# Substitutions in a minibinder against a Bacillota nucleoside phosphorylase domain-containing protein

The starting design, a 92-residue helical minibinder, sat on this nucleoside phosphorylase domain-containing protein mainly through its fifth helix, supported by its first.

Target: MIYITTAMYCEAKPFIKYLNLKRDNSIKKFQVFKNEQFVLIISGTGVISSSIATTYLLTEFNSKPSDTFINIGICGGKNKGLDKGEVVLCNKIIHHDTKRTYYSDIIFKHPFREGSLETFSNVVNKDMFSTIKGDIVDMEGAGTFKAASIFLPPHRIYCIKIVSDFLDSESLTKEEISKLLENKVPLISKWIKEIEDAYSLSYKIFTDEEEKVLEIVTKNLKLTITMEYKLRELAKYYKIHSKDLIEVIKPFLNITSKTKKEGKDYFERLKKRLSPF

Starting design: SLEDQLEDLFAFVEQNEGVFEEIVKAALEQVDPDNKVVREILREVDALGNDVEAIQEKLRERLEQFEGKAEKVAEELWDAFMEAQQDVRNSQ

Structure prediction before any mutation:
Amino acid sequence: MIYITTAMYCEAKPFIKYLNLKRDNSIKKFQVFKNEQFVLIISGTGVISSSIATTYLLTEFNSKPSDTFINIGICGGKNKGLDKGEVVLCNKIIHHDTKRTYYSDIIFKHPFREGSLETFSNVVNKDMFSTIKGDIVDMEGAGTFKAASIFLPPHRIYCIKIVSDFLDSESLTKEEISKLLENKVPLISKWIKEIEDAYSLSYKIFTDEEEKVLEIVTKNLKLTITMEYKLRELAKYYKIHSKDLIEVIKPFLNITSKTKKEGKDYFERLKKRLSPF
Amino acid sequence: SLEDQLEDLFAFVEQNEGVFEEIVKAALEQVDPDNKVVREILREVDALGNDVEAIQEKLRERLEQFEGKAEKVAEELWDAFMEAQQDVRNSQ
């Protein structure tokens, strides 16, 4: 399942129409729109509202670590290399008020600009330019990322932002915001579906032997549920784009960790071997 | 379809029963003054206060009067309600 949070209806409307999402009328406290693949919630603006809505969304729909979460919305650009309407896939999310930083594990090829996002509690203008550490700014991304991280691993959590302004304070109308996103919806939706198809192949991707090897490594290295999930996602990616999965894992099959810390150290080495691309 | 849109509008009225009057007044302030059709429907709904069943009946009655444009008018009403709901929640 793919979960989406937008702050405003005008941001959601182009996706609702393009993806043919239907309103879930059984939900009274939020506006929720869904189909067989997607569930979208409108959160309202700000870290608090977006964190509440994201937590509600991922709880109400019984999200699994194999699901995907995406925060979609507009942002202000600080970096002069950005254009209005440009799509930014955030590889780093900074929460301004707490100084906490979150990292998205972007493991798939994509057509977007990568950049750092800084989330503020208030609207940011040019007077604050020297205090901004991110390439772009918003009011939700850190809130949605933190909330989603309770449910999903970092390689399943995304922030996708569309540059609407450069902090020079010209307000877009709700119609102008919808139009800006409408132009990018096909590109964004295509990428989301492509990564979801890569994750959710309709056939068994691992042979019985490969499955056994993954189970042995999981057990012997004392991997947590989250670490096992990441191992299996990287292994799928490696098998699709590369070589014999068993040969790359084979050096780790005779390692039995005595502690969780020791297992984590070996897991970091295994992750690097599964990610040569 | 118009019937799917009516179902969504009806559920919205029920969902917002306690604040629906505020939502209608906020929608009247933000809908284009030249959109006479949508504004007329909003005024008729505003006159019904918070009577859920009466509001739902009025919405069906008015939207069923439009032949080839009923779905577009329903969409414009829906957009107005959704945007107004956010404004009402932000003022609380």

Helix 5 lay across target Tyr9, Gln31 and Phe33 and formed salt bridges with target Lys13, Lys17 and Lys174. Helix 1 followed the target loop from Arg23 to Lys28. All structures and effects described here came from prediction and may not match real binding. Each round was compared with the reference, the best design up to then.

## Round 1: Gln15Met + Gln30Trp

Binder Gln15 hydrogen-bonded to target Arg23 and the Ile27 backbone and rested against Lys28; binder Gln30 grazed target Lys174. Once both were replaced, the predicted interaction persisted essentially unaltered, and neither substitution was kept. Met15 traded hydrogen bonds for contact with target Asn25 and Lys28, perhaps an even exchange. Trp30 stayed peripheral.

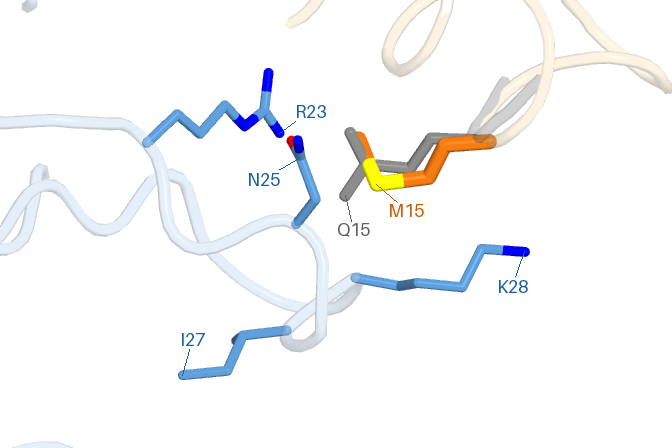
Gln15Met near target Arg23, Asn25, Ile27 and Lys28, with the old side chain gray, the new one orange and target residues blue. Each close-up shows one of several predicted models, with close polar atoms joined by dashes; only those that persist from model to model count as bonds in the text.

## Round 2: Phe12Ile + Gln86Ile

Binder Phe12 brushed target Arg23 and Gln31, while binder Gln86 hydrogen-bonded to the backbone of target Ala7 and Tyr9 and touched Met8. With these substitutions, predicted affinity fell steeply. No reliable pose emerged. Isoleucine's side chain cannot form such hydrogen bonds, although either change could have been responsible.

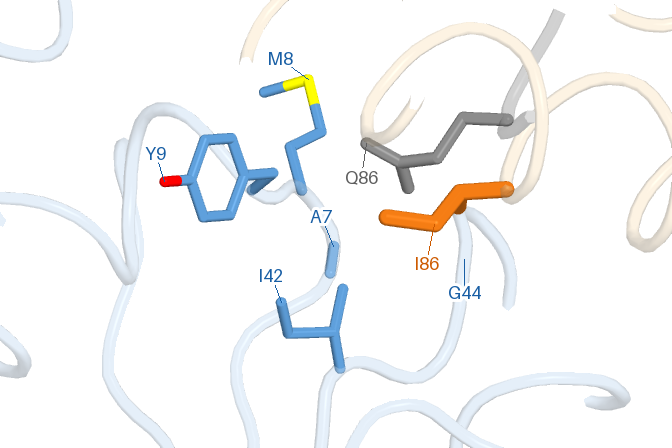
Gln86Ile near target Ala7, Met8 and Tyr9.

## Round 3: Arg89Leu

Binder Arg89 hydrogen-bonded to the backbone of target Lys29. The model indicated greatly improved binding for Arg89Leu, which became the reference. Leu89 lay against target Lys29, and binder Phe12 settled against target Arg23. A nonpolar side chain probably suited the lysine's hydrocarbon stem while removing positive charge beside a lysine-bearing loop.

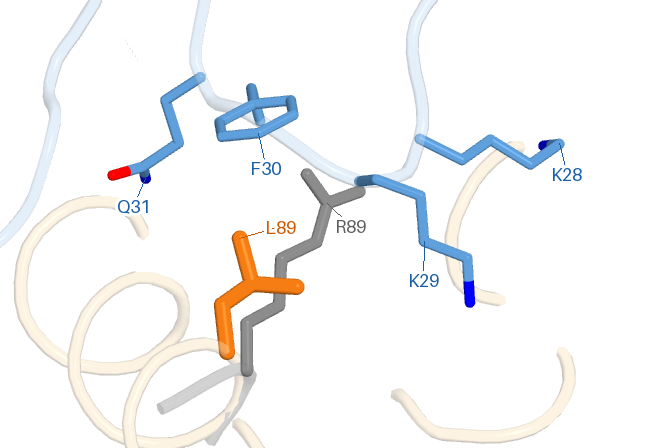
Arg89Leu beside the target segment from Lys28 to Gln31.

## Round 4: Val19Arg + Gln85Glu

Binder Val19 had no lasting target contact; binder Gln85 hydrogen-bonded to target Arg23 and Gln31. The variant's predicted interaction gained strength over the reference, and both substitutions were carried forward. Glu85 retained the bond to target Gln31 and formed a salt bridge with Arg23, while binder Asp8 paired with target Lys22. Arg19 brought a like charge near target Arg23, making Glu85 the more plausible contributor, though it was not tested alone.

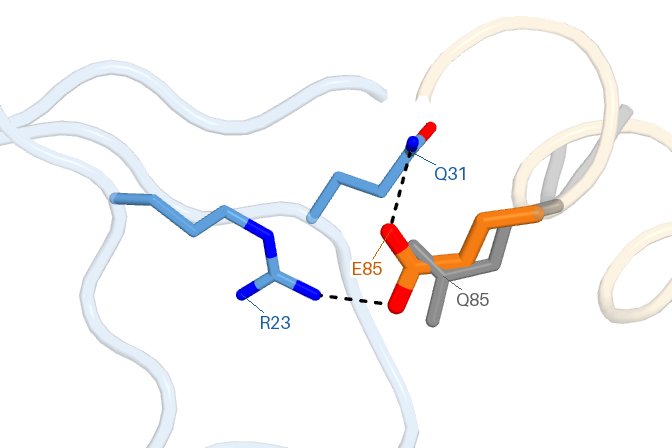
Gln85Glu beside target Arg23 and Gln31.

## Round 5: Ala11Gly + Gln86Glu

Binder Ala11 grazed target Asn25, and binder Gln86 hydrogen-bonded to the target Tyr9 backbone. The pair was expected to leave the complex about as stable, so the reference stood. Glu86 kept that bond and leaned on the tyrosine, while binder Glu83 lost target Lys174, possibly offsetting any benefit.

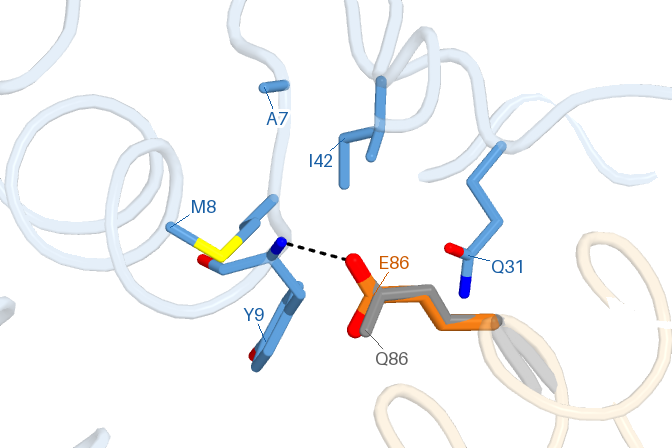
Gln86Glu near target Met8, Tyr9 and Gln31.

## Round 6: Asp79Glu + Met82Ile + Glu83Gln + Glu85Lys

Binder Asp79 engaged target Tyr9 and Lys13, and binder Met82 lay on target Tyr9 and Phe33. Binder Glu83 and Glu85 paired with target Lys174 and Arg23, respectively. In silico, affinity declined sharply relative to the reference. The variant could not be placed with confidence. Reversing the charge facing target Arg23 and introducing a branched residue against the aromatic patch were plausible, unseparated causes.

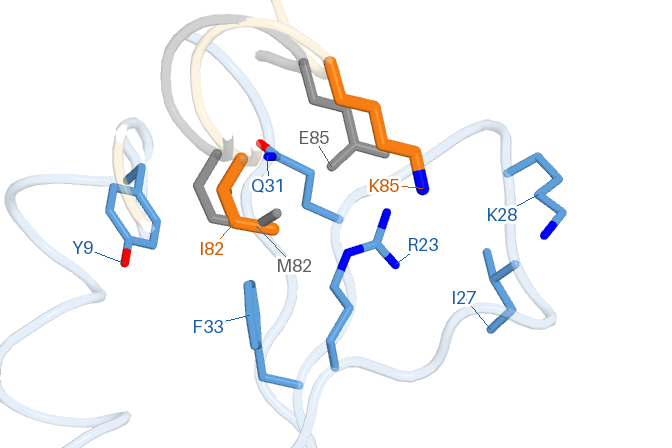
Met82Ile and Glu85Lys, overlaid on the earlier pose, near target Tyr9, Arg23, Gln31 and Phe33.

## Round 7: Phe12Met + Met82Gln + Glu83Ala + Glu85Gln

Binder Phe12 skimmed target Arg23 and Asn25, Met82 covered the target's aromatic patch, and the two glutamates held their salt bridges. Once all four were replaced, the predicted interaction weakened severely. The pose became uncertain, perhaps because two charges vanished while a polar amide replaced the greasy methionine.

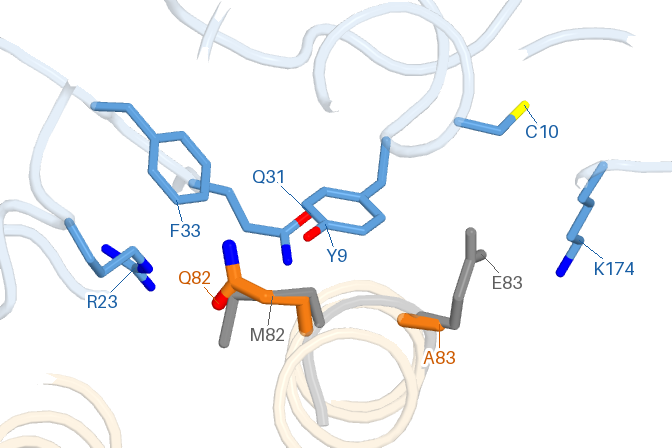
Met82Gln and Glu83Ala, overlaid on the earlier pose, near target Tyr9, Phe33 and Lys174.

## Round 8: Phe12Ala + Glu83Phe

Binder Phe12 lightly touched target Arg23 and Asn25; binder Glu83 contacted target Tyr9 and paired with Lys174. With these substitutions, predicted affinity dropped. Ala12 no longer reached the target, and Phe83 lay against target Tyr9, Cys10 and Lys174. The added bulk apparently failed to compensate for the lost ring, the lost charge, or both.

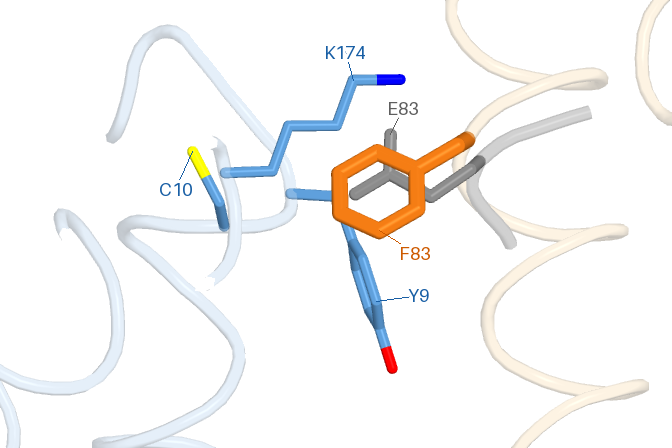
Glu83Phe beside target Tyr9, Cys10 and Lys174.

## Round 9: Ala11Asp + Glu83Asp

Binder Ala11 sat at the edge of target Asn25, and binder Glu83 reached target Tyr9 and Lys174. The model indicated impaired binding for the pair. Both aspartates made only glancing contact. Asp83 was probably too short for the salt bridge, though a penalty from Asp11 could not be excluded.

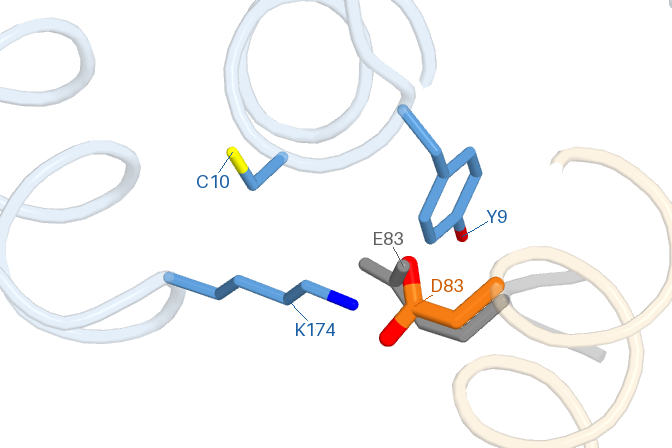
Glu83Asp near target Tyr9, Cys10 and Lys174.

## Round 10: Ala11Gly + Val52Ala

Binder Ala11 grazed target Asn25, whereas binder Val52 lay outside the interface. The predicted interaction kept roughly the strength of the reference, which was retained. Contacts were unchanged, suggesting that neither side chain mattered much.

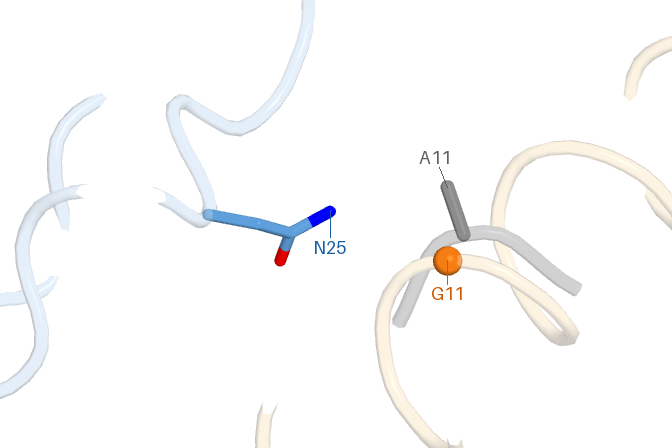
Ala11Gly near target Asn25.

## Round 11: Val38Leu + Val52Ala + Gln86Glu + Val88Ile

None of the three binder valines consistently touched the target; binder Gln86 bonded to the target Tyr9 backbone. This combination was expected to strengthen the complex and became the reference. Glu86 added contact with the tyrosine and binder Phe12 returned to target Arg23, but binder Glu83 lost its hold on target Tyr9 and Lys174. Similar shifts had brought no gain in round 5, so the contacts did not explain the improvement.

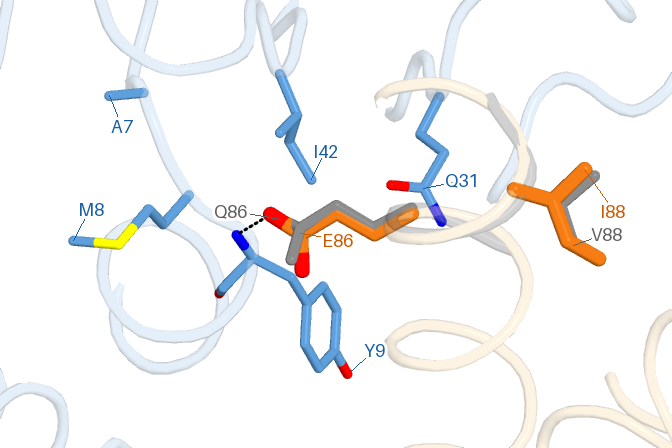
Gln86Glu and Val88Ile with target Met8, Tyr9 and Gln31.

## Round 12: Phe12Thr + Leu89Gln

Binder Phe12 rested on target Arg23, and binder Leu89 on target Lys29, Phe30 and Gln31. In silico, affinity fell far below that of the reference. Thr12 lost contact, and Gln89 only brushed target Lys28 and Lys29. Losing nonpolar packing at both sites was the likely cause.

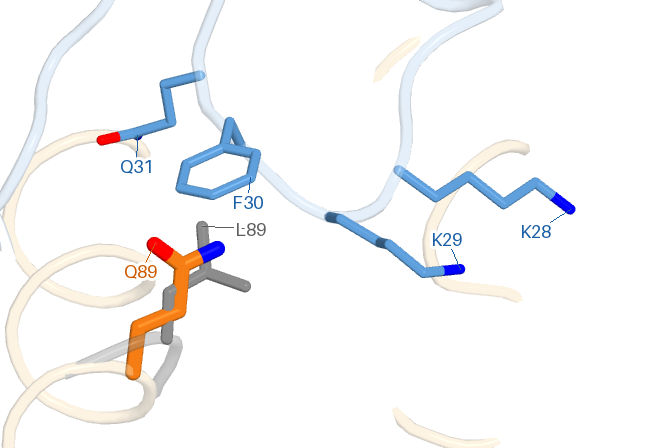
Leu89Gln beside the target segment from Lys28 to Gln31.

## Round 13: Asp8Glu + Leu89Asp

Binder Asp8 formed a salt bridge with target Lys22, and binder Leu89 nestled against target Lys29 through Gln31. Once both were replaced, the predicted interaction weakened. Glu8 exchanged the salt bridge for packing on target Lys22 and a hydrogen bond to the Arg23 backbone. Asp89 made no sustained contact, suggesting that negative charge could not replace leucine's packing, even near lysines.

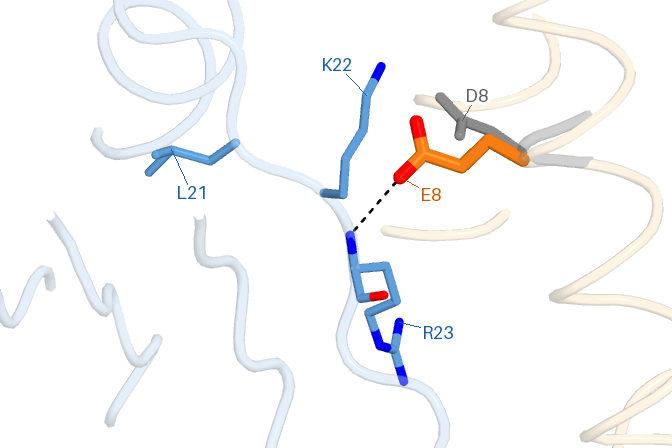
Asp8Glu near target Leu21, Lys22 and Arg23.

## Round 14: Phe12Asn + Met82Tyr

Binder Phe12 lay against target Arg23, and binder Met82 against target Tyr9 and Phe33. With these substitutions, predicted affinity dropped steeply. Tyr82 kept the methionine's contacts and also reached target Arg23, whereas Asn12 scarcely touched that arginine and binder Trp78 lost it. Crowding by the tyrosine, loss of the phenylalanine, or both may have been responsible.

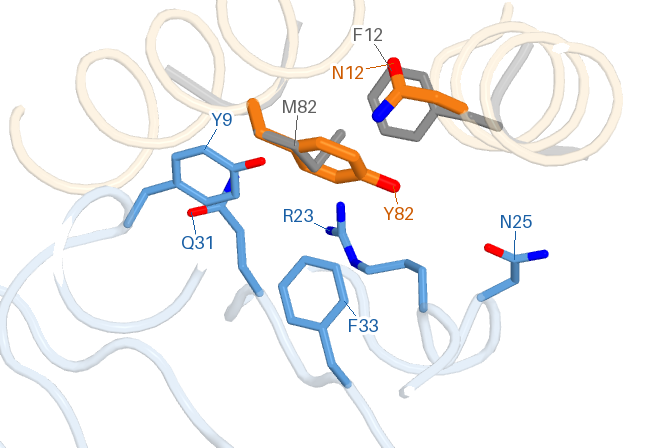
Met82Tyr and Phe12Asn around target Tyr9, Arg23 and Phe33.

## Round 15: Glu86Gln

Binder Glu86 touched target Tyr9 and hydrogen-bonded to its backbone. The model indicated essentially unaltered binding for Glu86Gln, and Glu86 was retained. Gln86 kept the hydrogen bond, and binder Glu83 regained target Tyr9 and Lys174. The charge at position 86 therefore seemed dispensable and an unlikely source of the round 11 gain.

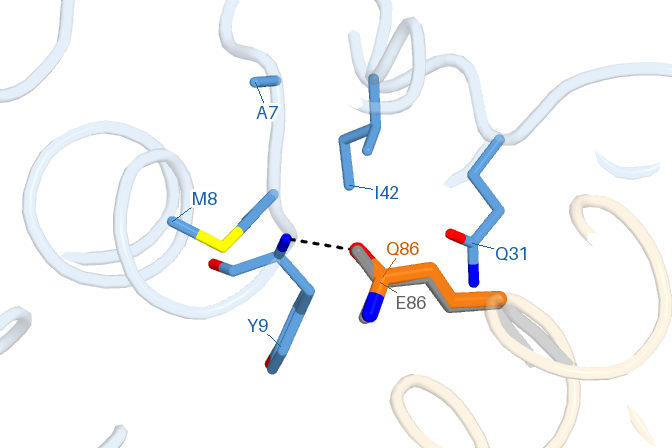
Glu86Gln near target Met8, Tyr9 and Gln31.

## Round 16: Ala11Gly + Gln15Gly + Val37Thr + Ala47Gly

Binder Ala11 and Gln15 bordered target Asn25, with the Gln15 backbone bonded to target Lys28; binder Val37 and Ala47 lay away from the interface. The predicted interaction roughly matched the reference, which stayed in place. Gly15 preserved the backbone bond, and Gly11 made another to target Asn25, although binder Asn16 lost its bond there. Main-chain contacts apparently sufficed along this loop.

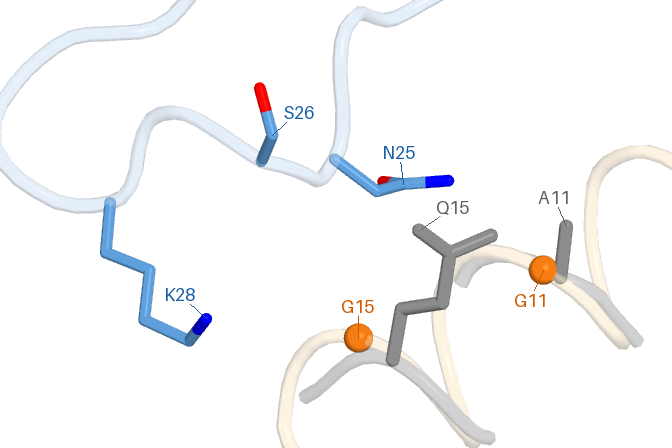
Gln15Gly and Ala11Gly beside target Asn25, Ser26 and Lys28.

## Round 17: Ala11Asp + Glu75Gln + Asp79Pro + Glu83Gln

Binder Glu75 paired with target Lys13 and Lys17, and binder Asp79 engaged target Tyr9 and Lys13; binder Ala11 and Glu83 were marginal. These substitutions were expected to weaken the complex greatly. No dependable pose was obtained. Removing the acids facing the lysines and putting proline within helix 5 could each have contributed.

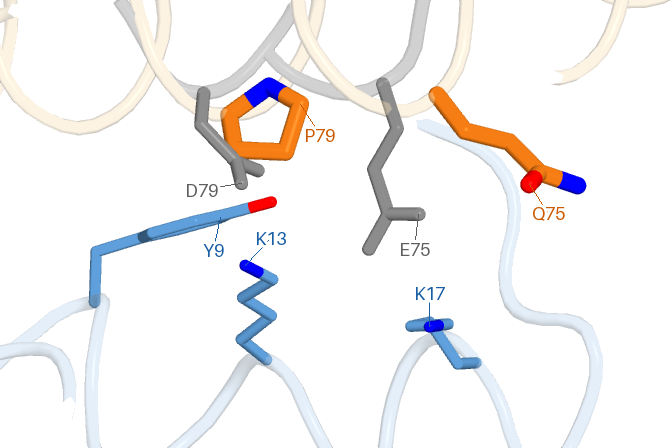
Asp79Pro and Glu75Gln near target Tyr9, Lys13 and Lys17.

## Final design and target preferences

The best design, from round 11, carried Val19Arg + Val38Leu + Val52Ala + Gln85Glu + Gln86Glu + Val88Ile + Arg89Leu. It had a confidently modelled interface and far stronger predicted binding than the start.

Final design: SLEDQLEDLFAFVEQNEGRFEEIVKAALEQVDPDNKVLREILREVDALGNDAEAIQEKLRERLEQFEGKAEKVAEELWDAFMEAEEDILNSQ

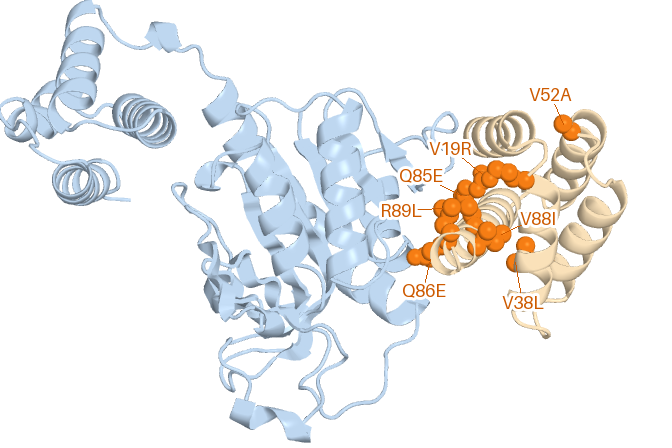
The final complex, with the target pale blue, the binder pale orange and side chains differing from the start as orange spheres.

The predictions favored a helix combining nonpolar packing with acids facing the target's basic residues. The clearest preference was binder Leu89 against target Lys29 through Gln31. Evidence from combined substitutions also supported binder Met82 on target Tyr9 and Phe33, Phe12 and Glu85 at target Arg23, and Glu75 and Asp79 facing the target's Lys13 and Lys17 patch. Binder position 86 accepted glutamine or glutamate, both able to hydrogen-bond to the target Tyr9 backbone, and positions 11 and 15 tolerated glycine. Glutamate was the safest choice at binder position 83, although its salt bridge was dispensable.

The predictions disfavored polar or charged residues at binder position 89, variants replacing Phe12 or Met82, and those stripping acids from the contact face of helix 5 or placing proline within it.